Client: The target is an ACB domain-containing protein from Chrysomelidae.

Target sequence: MLFMGVYYQSEQEKKFKTACETARKLSKRTPNNEVIELYSLYKQATVGNINVAKPADEFARKKWEAWHSKRGVTVNKAKEQYVAKVKYLSGVYT

Starting minibinder: QSVSKNDIVWVIIMLEMLIDYVDQKLSSDGEDSISKEELREVIEDFIYYISLLIKLLKELKKKKKQ

Co-folded model of the target and the binder:
């Protein structure tokens, strides 16, 4: 049981890391709204629930709001959604 | 074509994600470390986004003063 759980997490982590690399190469050709969505999932996947106060700066606030919109999504689920989103985008914008 | 505040946010996000990518690679165990080729690409991307940010901020400043 623990072995299968550890194996599954290892495979998920590999997919997530590969997706991060793919996303870096895609981002110049990806519409701004899709990049913001990837950012929101990335922050939820790497940090979890937003843990900083809403900033006063307009640009920082937009970033904050994107991350905040994923509050409550588990880290594992955020990684799955990120991987799926990158796969989708790579099929449309490569 | 027109510069918007969303374009500035987008570039800032790209810079943050690029920095986090490098941090992840530098924190990884050996086999997952950043290659010379990847490092060159990252540096080129960083220069590109910084240059773009400067251009966009200058253009946005001109529009606000009109």
């Amino acid at each position: 049981m623990l072995f299968m759980g550890v194996y599954y997490q290892s495979e998920q982590e590999k997919k997530f890391k590969t997706a991060c690399e793919t996303a870096r190469k895609l981002s110049k050709r990806t519409p701004n709204n899709e990049v913001i969505e990837l950012y929101s999932l990335y922050k939820q996947a790497t940090v979890g629930n937003i843990n900083v106060a809403k900033p006063a700066d307009e640009f920082a606030r937009k970033k904050w709001e994107a991350w905040h919109s994923k509050r409550g999504v588990t880290v594992n689920k955020a990684k799955e959604q990120y991987v799926a989103k990158v796969k989708y985008l790579s099929g449309v914008y490569t | 074509q027109s510069v918007s505040k969303n374009d500035i946010v987008w570039v800032i996000i790209m810079l943050e994600m690029l920095i986090d990518y490098v941090d992840q690679k530098l924190s990884s165990d050996g086999e997952d470390s950043i290659s010379k080729e990847e490092l060159r690409e990252v540096i080129e991307d960083f220069i590109y986004y910084i240059s773009l940010l400067i251009k966009l901020l200058k253009e946005l400043k001109k529009k606000k003063k009109q």

Consultant: All the structures and binding effects we discuss are computed predictions, not measurements.

Client: The first variant is V9Q+Y21K+K25L+E38R. Binder Val9 rests on target Phe59 and Lys62, and Tyr21 on target Glu21 and Arg24. Binder Lys25 and Glu38 also lie near that glutamate. What happens?

Consultant: It comes out far behind in the prediction, so the starting design remains our template, the best design so far. No reliable binding pose emerges. Losing the valine and the aromatic ring may cost nonpolar contact, but no single change can be blamed.

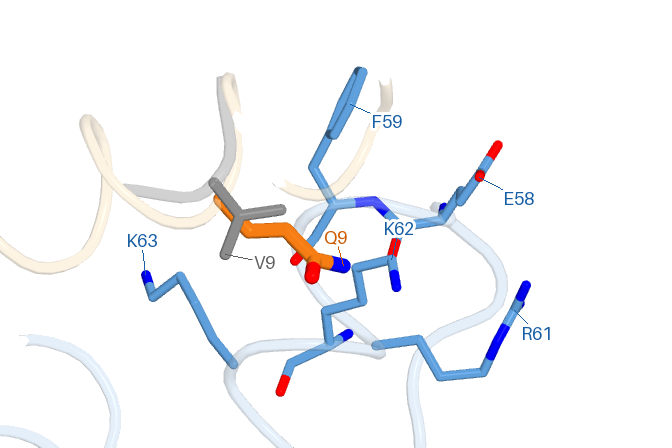
V9Q overlaid on the template's pose near target Phe59 and Lys62, with the old side chain gray, the new one orange and target residues blue. Here and below, any dashes link polar atoms that lie close in one sampled model; the text goes by what most predictions agree on, which may be fewer bonds.

Client: What about I13L+Y21R+D45T+Y48D? Binder Ile13 touches target Ile36, Tyr39 and Lys63, and Tyr21 touches Glu21 and Arg24. Binder Asp45 forms salt bridges with target Arg24 and Lys28, while Tyr48 leans on Lys28.

Consultant: Predicted affinity decreases sharply, and the binder cannot be placed with confidence. Disturbing contacts on both of its helices at once may be too much.

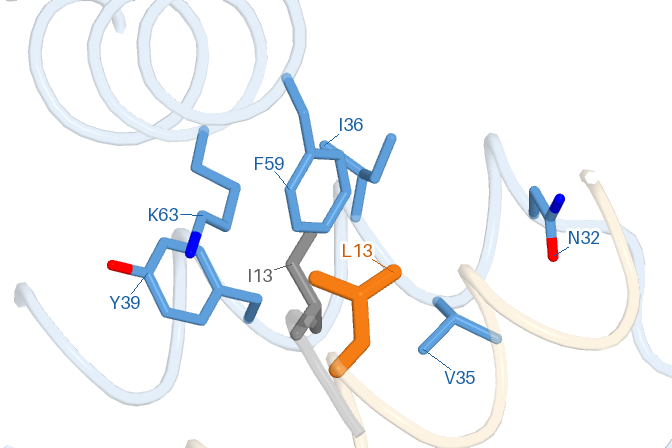
I13L beside target Ile36, Tyr39 and Lys63.

Client: And I8L, where the binder's isoleucine lies against target Phe59?

Consultant: It is predicted to be neutral, and the template stays. Leucine meets the same ring, suggesting that either hydrophobic shape serves here.

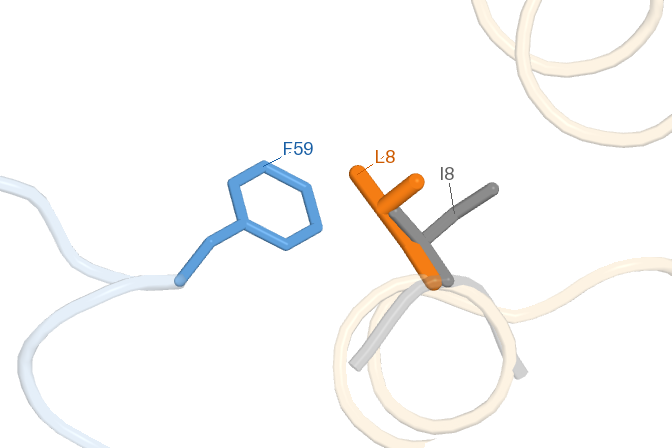
I8L next to target Phe59.

Client: Next is K5M+E16V+Q24W+E41K. Binder Lys5 contacts target Glu58 and Phe59, while Glu16 hydrogen-bonds to Tyr39 and pairs with Lys43 and Lys63. Binder Gln24 grazes target Lys17, and Glu41 pairs with Arg24.

Consultant: The set is predicted to be damaging. The pose shifts, and binder Met5 has no stable partner. Val16 keeps only target Tyr39, Trp24 reaches target Phe16 and Thr46, and Lys41 just brushes target Glu21. The lost salt bridges probably outweigh the new aromatic contact.

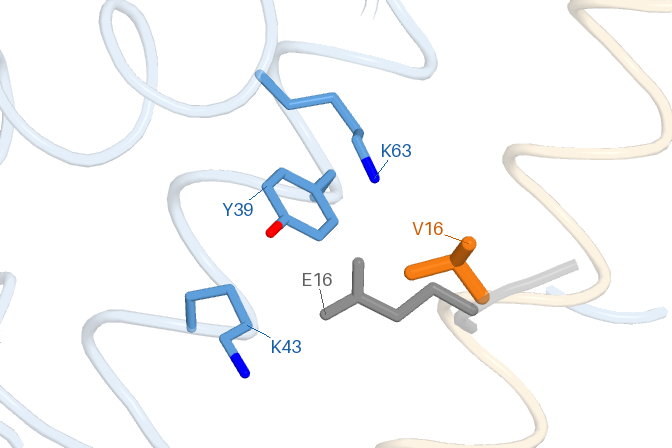
E16V with target Tyr39, Lys43 and Lys63.

Client: How does K5R fare? The binder's lysine touches target Phe59 and forms a salt bridge with Glu58.

Consultant: Predicted affinity is essentially unchanged, so the template keeps lysine. Arginine makes the same contacts, as one might expect of another long, positive side chain.

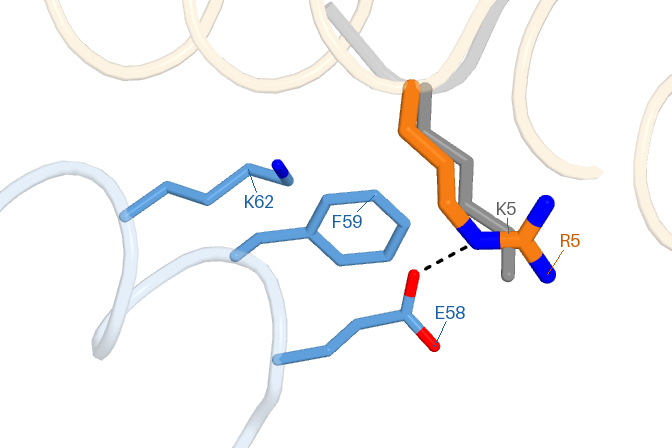
K5R near target Glu58, Phe59 and Lys62.

Client: Consider I8T+M14E+E16W+V42E. Binder Ile8 touches target Phe59, Met14 touches Ser27, Glu16 engages Tyr39, Lys43 and Lys63, and Val42 skims Arg24.

Consultant: This is predicted to be strongly deleterious, and it yields no dependable pose. Three hydrophobic side chains become polar or charged while a paired acid becomes a bulky ring, and any of these could contribute.

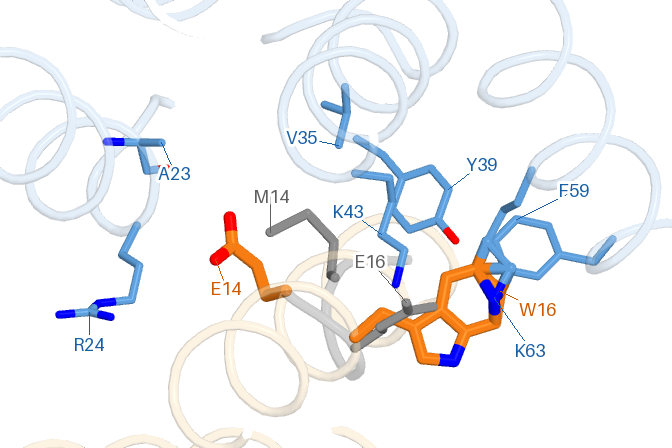
E16W and M14E among target Val35, Tyr39, Lys43 and Lys63.

Client: What does W10R do? Binder Trp10 sits against target Asn32 and Val35.

Consultant: Predicted affinity increases greatly, and this becomes the template. Arg10 keeps both contacts and adds hydrogen bonds to target Asn32 and to the backbone of Ser27, Lys28 and Thr30. That loop seems to suit a flexible hydrogen-bond donor, although simply removing the bulky ring may be much of the benefit.

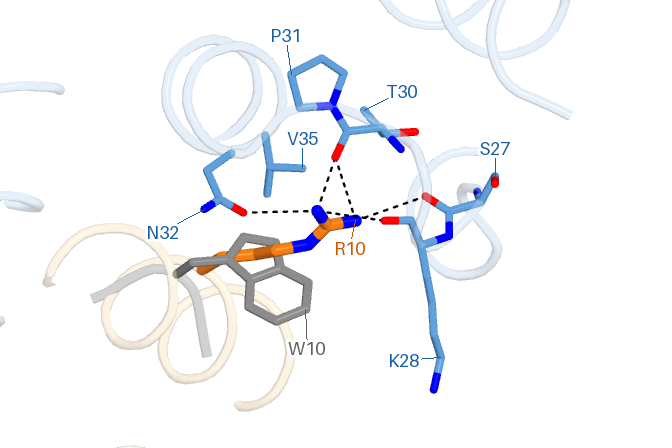
W10R beside target Ser27, Lys28, Thr30, Asn32 and Val35.

Client: Then E16D+Y21H? Binder Glu16 touches target Tyr39 and pairs with Lys43 and Lys63, while binder Tyr21 meets target Glu21 and Arg24.

Consultant: The pair is predicted to be tolerated, but is not carried forward. Asp16 retains the salt bridge to target Lys63, and His21 still lies on target Arg24. A shorter acid and a smaller ring apparently suffice.

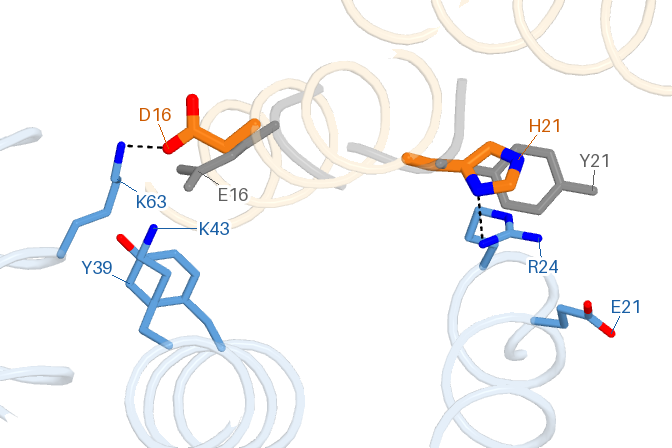
E16D and Y21H with target Arg24, Tyr39, Lys43 and Lys63.

Client: And V9D? Binder Val9 nestles among target Ile36, Phe59 and Lys62.

Consultant: This single change is predicted to be severely damaging. Asp9 keeps only target Phe59, and nearby binder Lys5 and Asp7 lose contacts too. The likely cause is the cost of stripping water from a charge in a largely nonpolar patch, even with a target lysine close by.

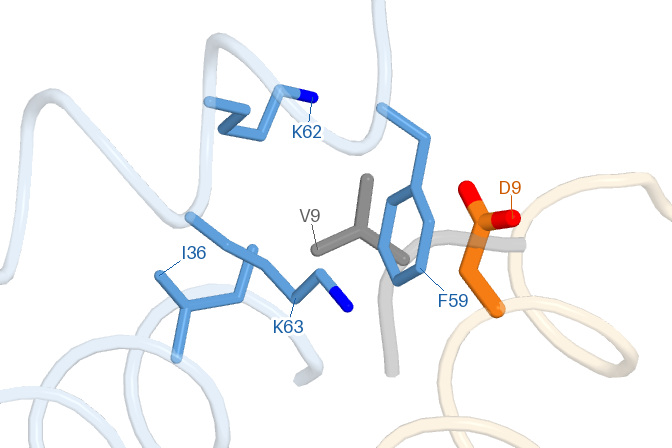
V9D among target Ile36, Phe59 and Lys62.

Client: How about D7S+E38Y? Binder Asp7 hydrogen-bonds to target Asn32, and Glu38 now pairs with target Arg24.

Consultant: It comes out ahead in the prediction, and both changes enter the template. Ser7 preserves the hydrogen bond, while Tyr38 lies against target Glu21 and Arg24. A ring may cover those side chains without putting an acid near Glu21, though the serine's share cannot be separated.

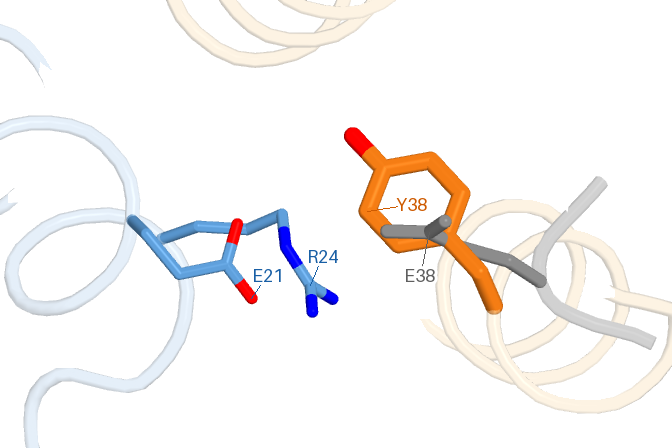
E38Y next to target Glu21 and Arg24.

Client: Next comes R10Y+I13V. Binder Arg10 hydrogen-bonds to target Asn32 and the Thr30 backbone, and touches Val35. Binder Ile13 contacts target Ile36, Tyr39 and Lys63.

Consultant: Predicted affinity decreases steeply, with no trustworthy pose to inspect. A ring may crowd the target loop, the smaller valine may leave a gap, or both.

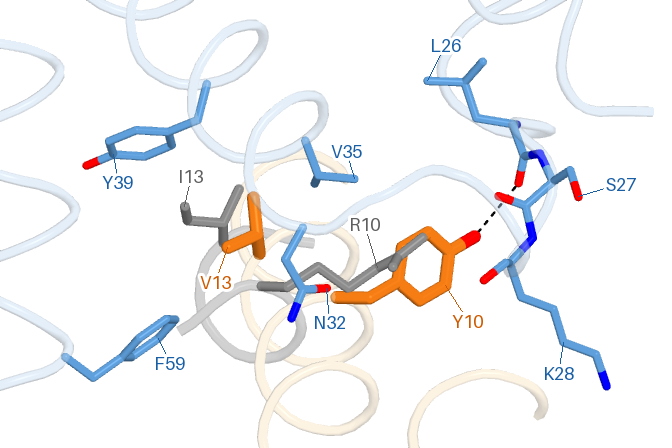
R10Y and I13V near target Asn32, Val35 and Tyr39.

Client: What of N6A? Binder Asn6 makes a hydrogen bond to target Lys62.

Consultant: The prediction is neutral, leaving the template as it is. Ala6 gives up that bond and only grazes target Asn32, so the bond probably contributes little.

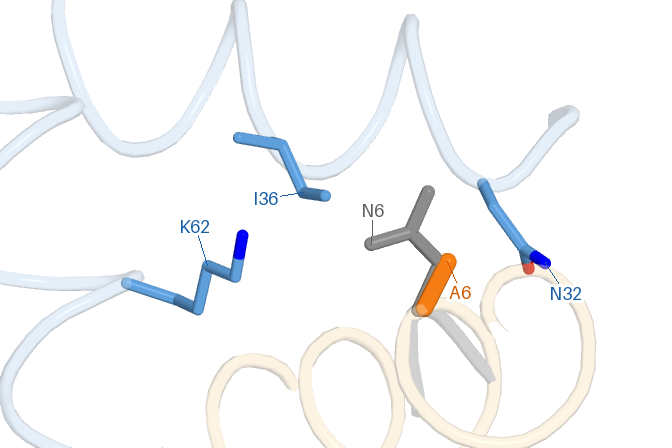
N6A with target Asn32, Ile36 and Lys62.

Client: And Y21F+Q24K? Binder Tyr21 now sits among target Cys20, Ala23, Arg24 and Tyr42 and hydrogen-bonds to Tyr82. Binder Gln24 hydrogen-bonds to target Tyr42.

Consultant: It comes out level in the prediction and is not adopted. Phe21 keeps target Cys20, Arg24 and Tyr42, while Lys24 lies along target Phe16 and Tyr42. Both hydrogen bonds go, so packing may matter more here.

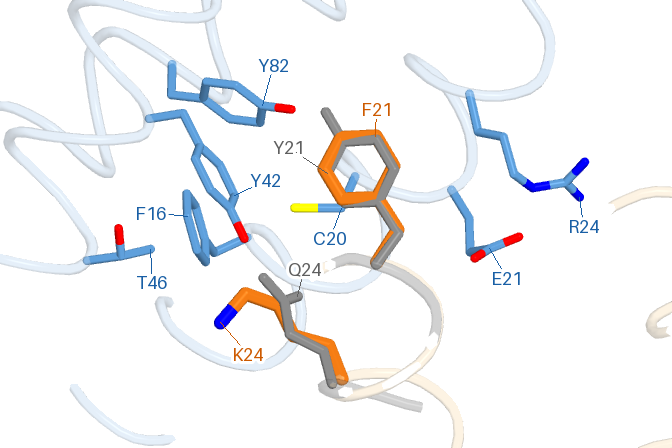
Y21F and Q24K among target Phe16, Cys20, Arg24, Tyr42 and Tyr82.

Client: Take R10Y+E16R+Y21W+Q24E. Binder Arg10 engages target Thr30, Asn32 and Val35, and Glu16 engages Tyr39, Lys43 and Lys63. Binder Tyr21 and Gln24 have the contacts just described around target Tyr42.

Consultant: The combination is predicted to be highly deleterious, and its placement is uncertain. Binder Arg16 would face two target lysines, so repulsion is plausible, but the new rings could also fit poorly.

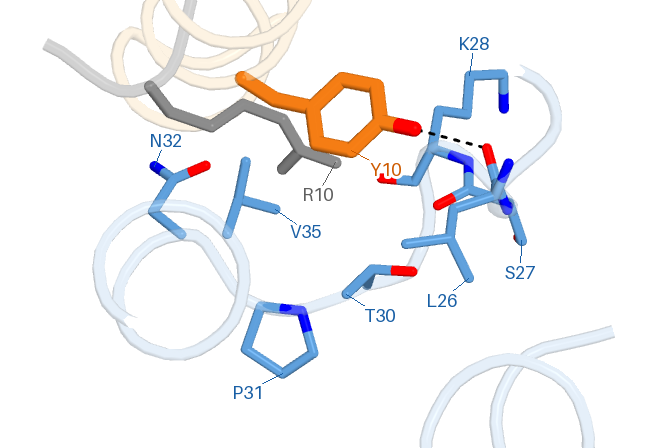
R10Y beside target Ser27, Thr30, Asn32 and Val35.

Client: What about V3Y+R10V? Binder Val3, in a loop, skims target Asn32, while Arg10 bonds to Asn32 and the Thr30 backbone and touches Val35.

Consultant: These changes are predicted to be tolerated, without displacing the template. Tyr3 still hardly reaches target Asn32, and Val10 fits against target Asn32, Val35 and Ile36. Compact nonpolar packing can apparently stand in for arginine's hydrogen bonds.

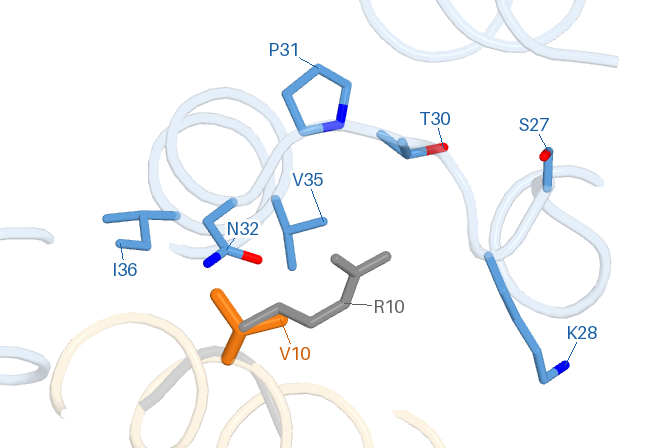
R10V near target Asn32, Val35 and Ile36.

Client: And Y21F alone? The binder's tyrosine touches target Cys20, Ala23, Arg24 and Tyr42, and bonds to Tyr82.

Consultant: Predicted affinity holds steady, and tyrosine stays. Phe21 retains target Cys20, Arg24 and Tyr42, which suggests that the hydroxyl is dispensable.

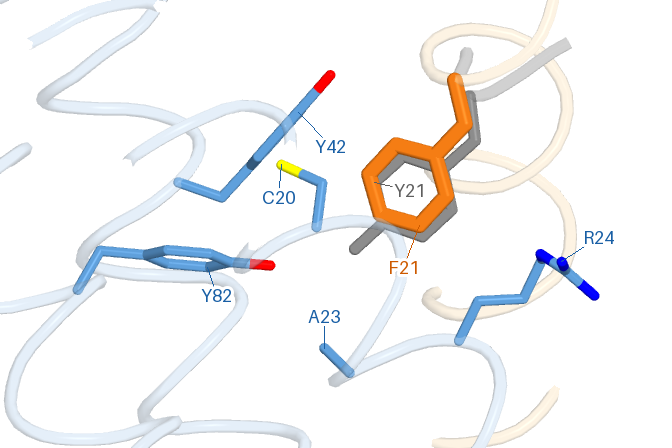
Y21F with target Cys20, Ala23, Arg24, Tyr42 and Tyr82.

Client: How does R10K do, given binder Arg10's contacts with target Thr30, Asn32 and Val35?

Consultant: It is predicted to be neutral, so arginine remains. Lys10 also hydrogen-bonds to target Asn32 and the Thr30 backbone and touches Val35. Either flexible donor seems to serve.

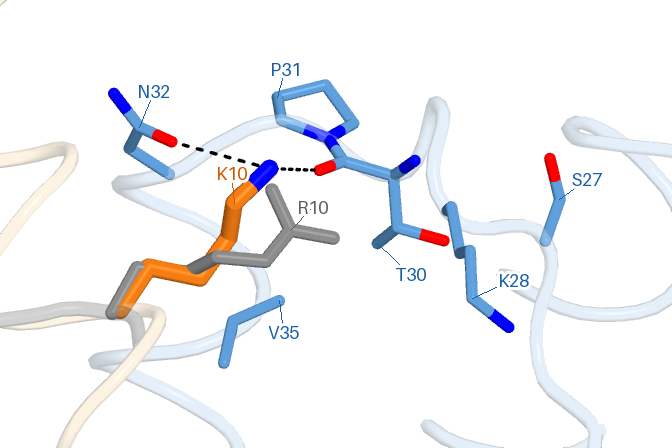
R10K beside target Thr30, Asn32 and Val35.

Client: Now K5V+N6A+S27K+L60Y. Binder Lys5 pairs with target Glu58 and touches Phe59, and Asn6 bonds to Lys62. Binder Ser27 has no consistent partner, and Leu60 just brushes target Phe59.

Consultant: Together they are predicted to be beneficial, and all four join the template. Val5 rests on target Phe59 and Lys62, while Tyr60 covers target Glu58 and Phe59 and hydrogen-bonds to Glu58. Binder Leu57 also reaches Phe59, whereas Ala6 makes only glancing contacts and Lys27 no steady ones. Enclosing Phe59 more fully may explain the gain, though no change is isolated here.

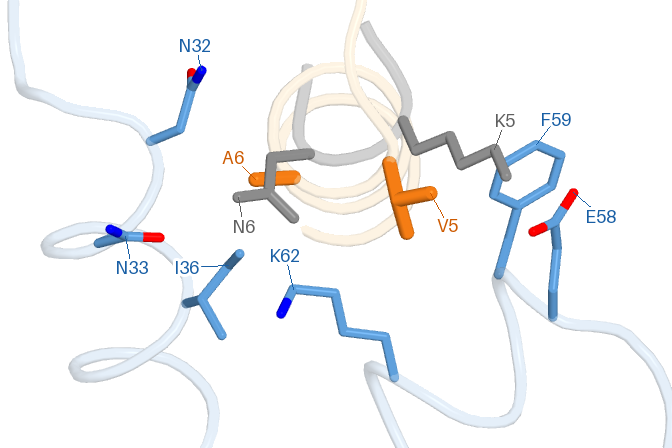
K5V and N6A near target Asn32, Glu58, Phe59 and Lys62.

Client: And R10Y+E16A+S28D+Y48K? Binder Arg10 bonds to target Asn32 and the Lys28 and Thr30 backbone, and Glu16 pairs with Lys43 and Lys63. Binder Ser28 grazes target Lys17, and Tyr48 leans on Lys28.

Consultant: The variant comes out far behind in the prediction, without a credible pose. Removing the acid's salt bridges while putting a ring beside the target loop is a possible cause.

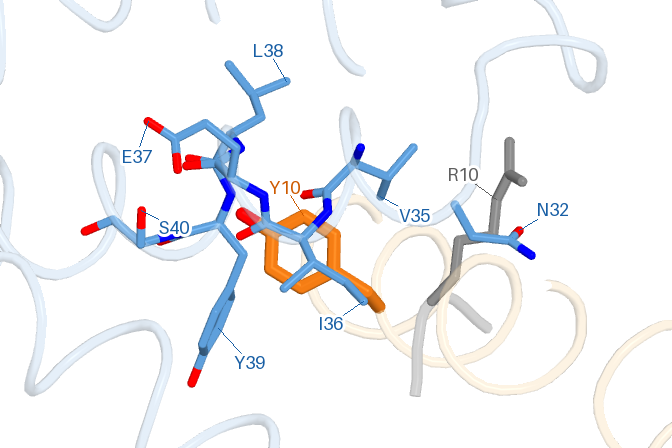
R10Y overlaid on the template's pose near target Asn32, Val35 and Ile36.

Client: Which design is best overall?

Consultant: The template carrying K5V+N6A+D7S+W10R+S27K+E38Y+L60Y. It comes out far ahead of the start in the prediction, with a confidently modelled interface.

Its sequence: QSVSVASIVRVIIMLEMLIDYVDQKLKSDGEDSISKEYLREVIEDFIYYISLLIKLLKEYKKKKKQ

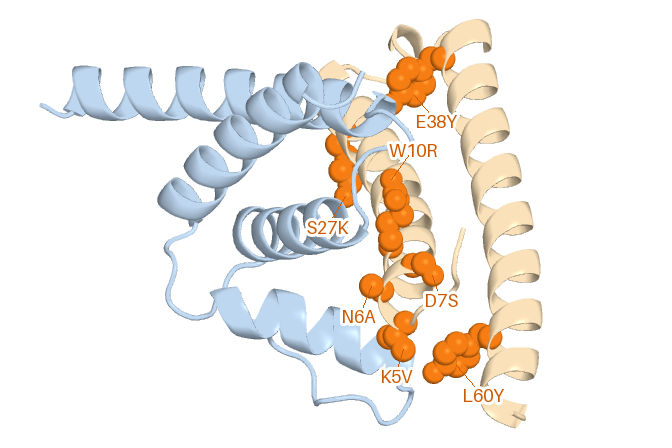
The whole final complex, with the target pale blue, the binder pale orange and side chains that differ from the start as orange spheres.

Client: So what does this target want from a binder?

Consultant: The predictions favor a hydrophobic surround for target Phe59, supplied by binder Val5, Ile8, Val9 and Ile12 on the first helix and Leu57 and Tyr60 on the second. Binder Ile13 and Met17 extend that surface to target Tyr39. At binder position 10, they favor arginine or lysine reaching the target's loop backbone, with valine also tolerated.

They also favor an acid at binder position 16, facing target Lys43 and Lys63, and a modest ring at 21, whether tyrosine, phenylalanine or histidine, against target Arg24. Binder Tyr38 and Glu41 engage that same arginine, while Asp45 and Tyr48 meet target Lys28.

The clearest things to avoid are aspartate at binder position 9 and tryptophan at 10, each shown by a single change. Tyrosine at 10, a positive charge at 21 and loss of the acid at 16 also look unfavorable in the predictions, though they appear only alongside other changes.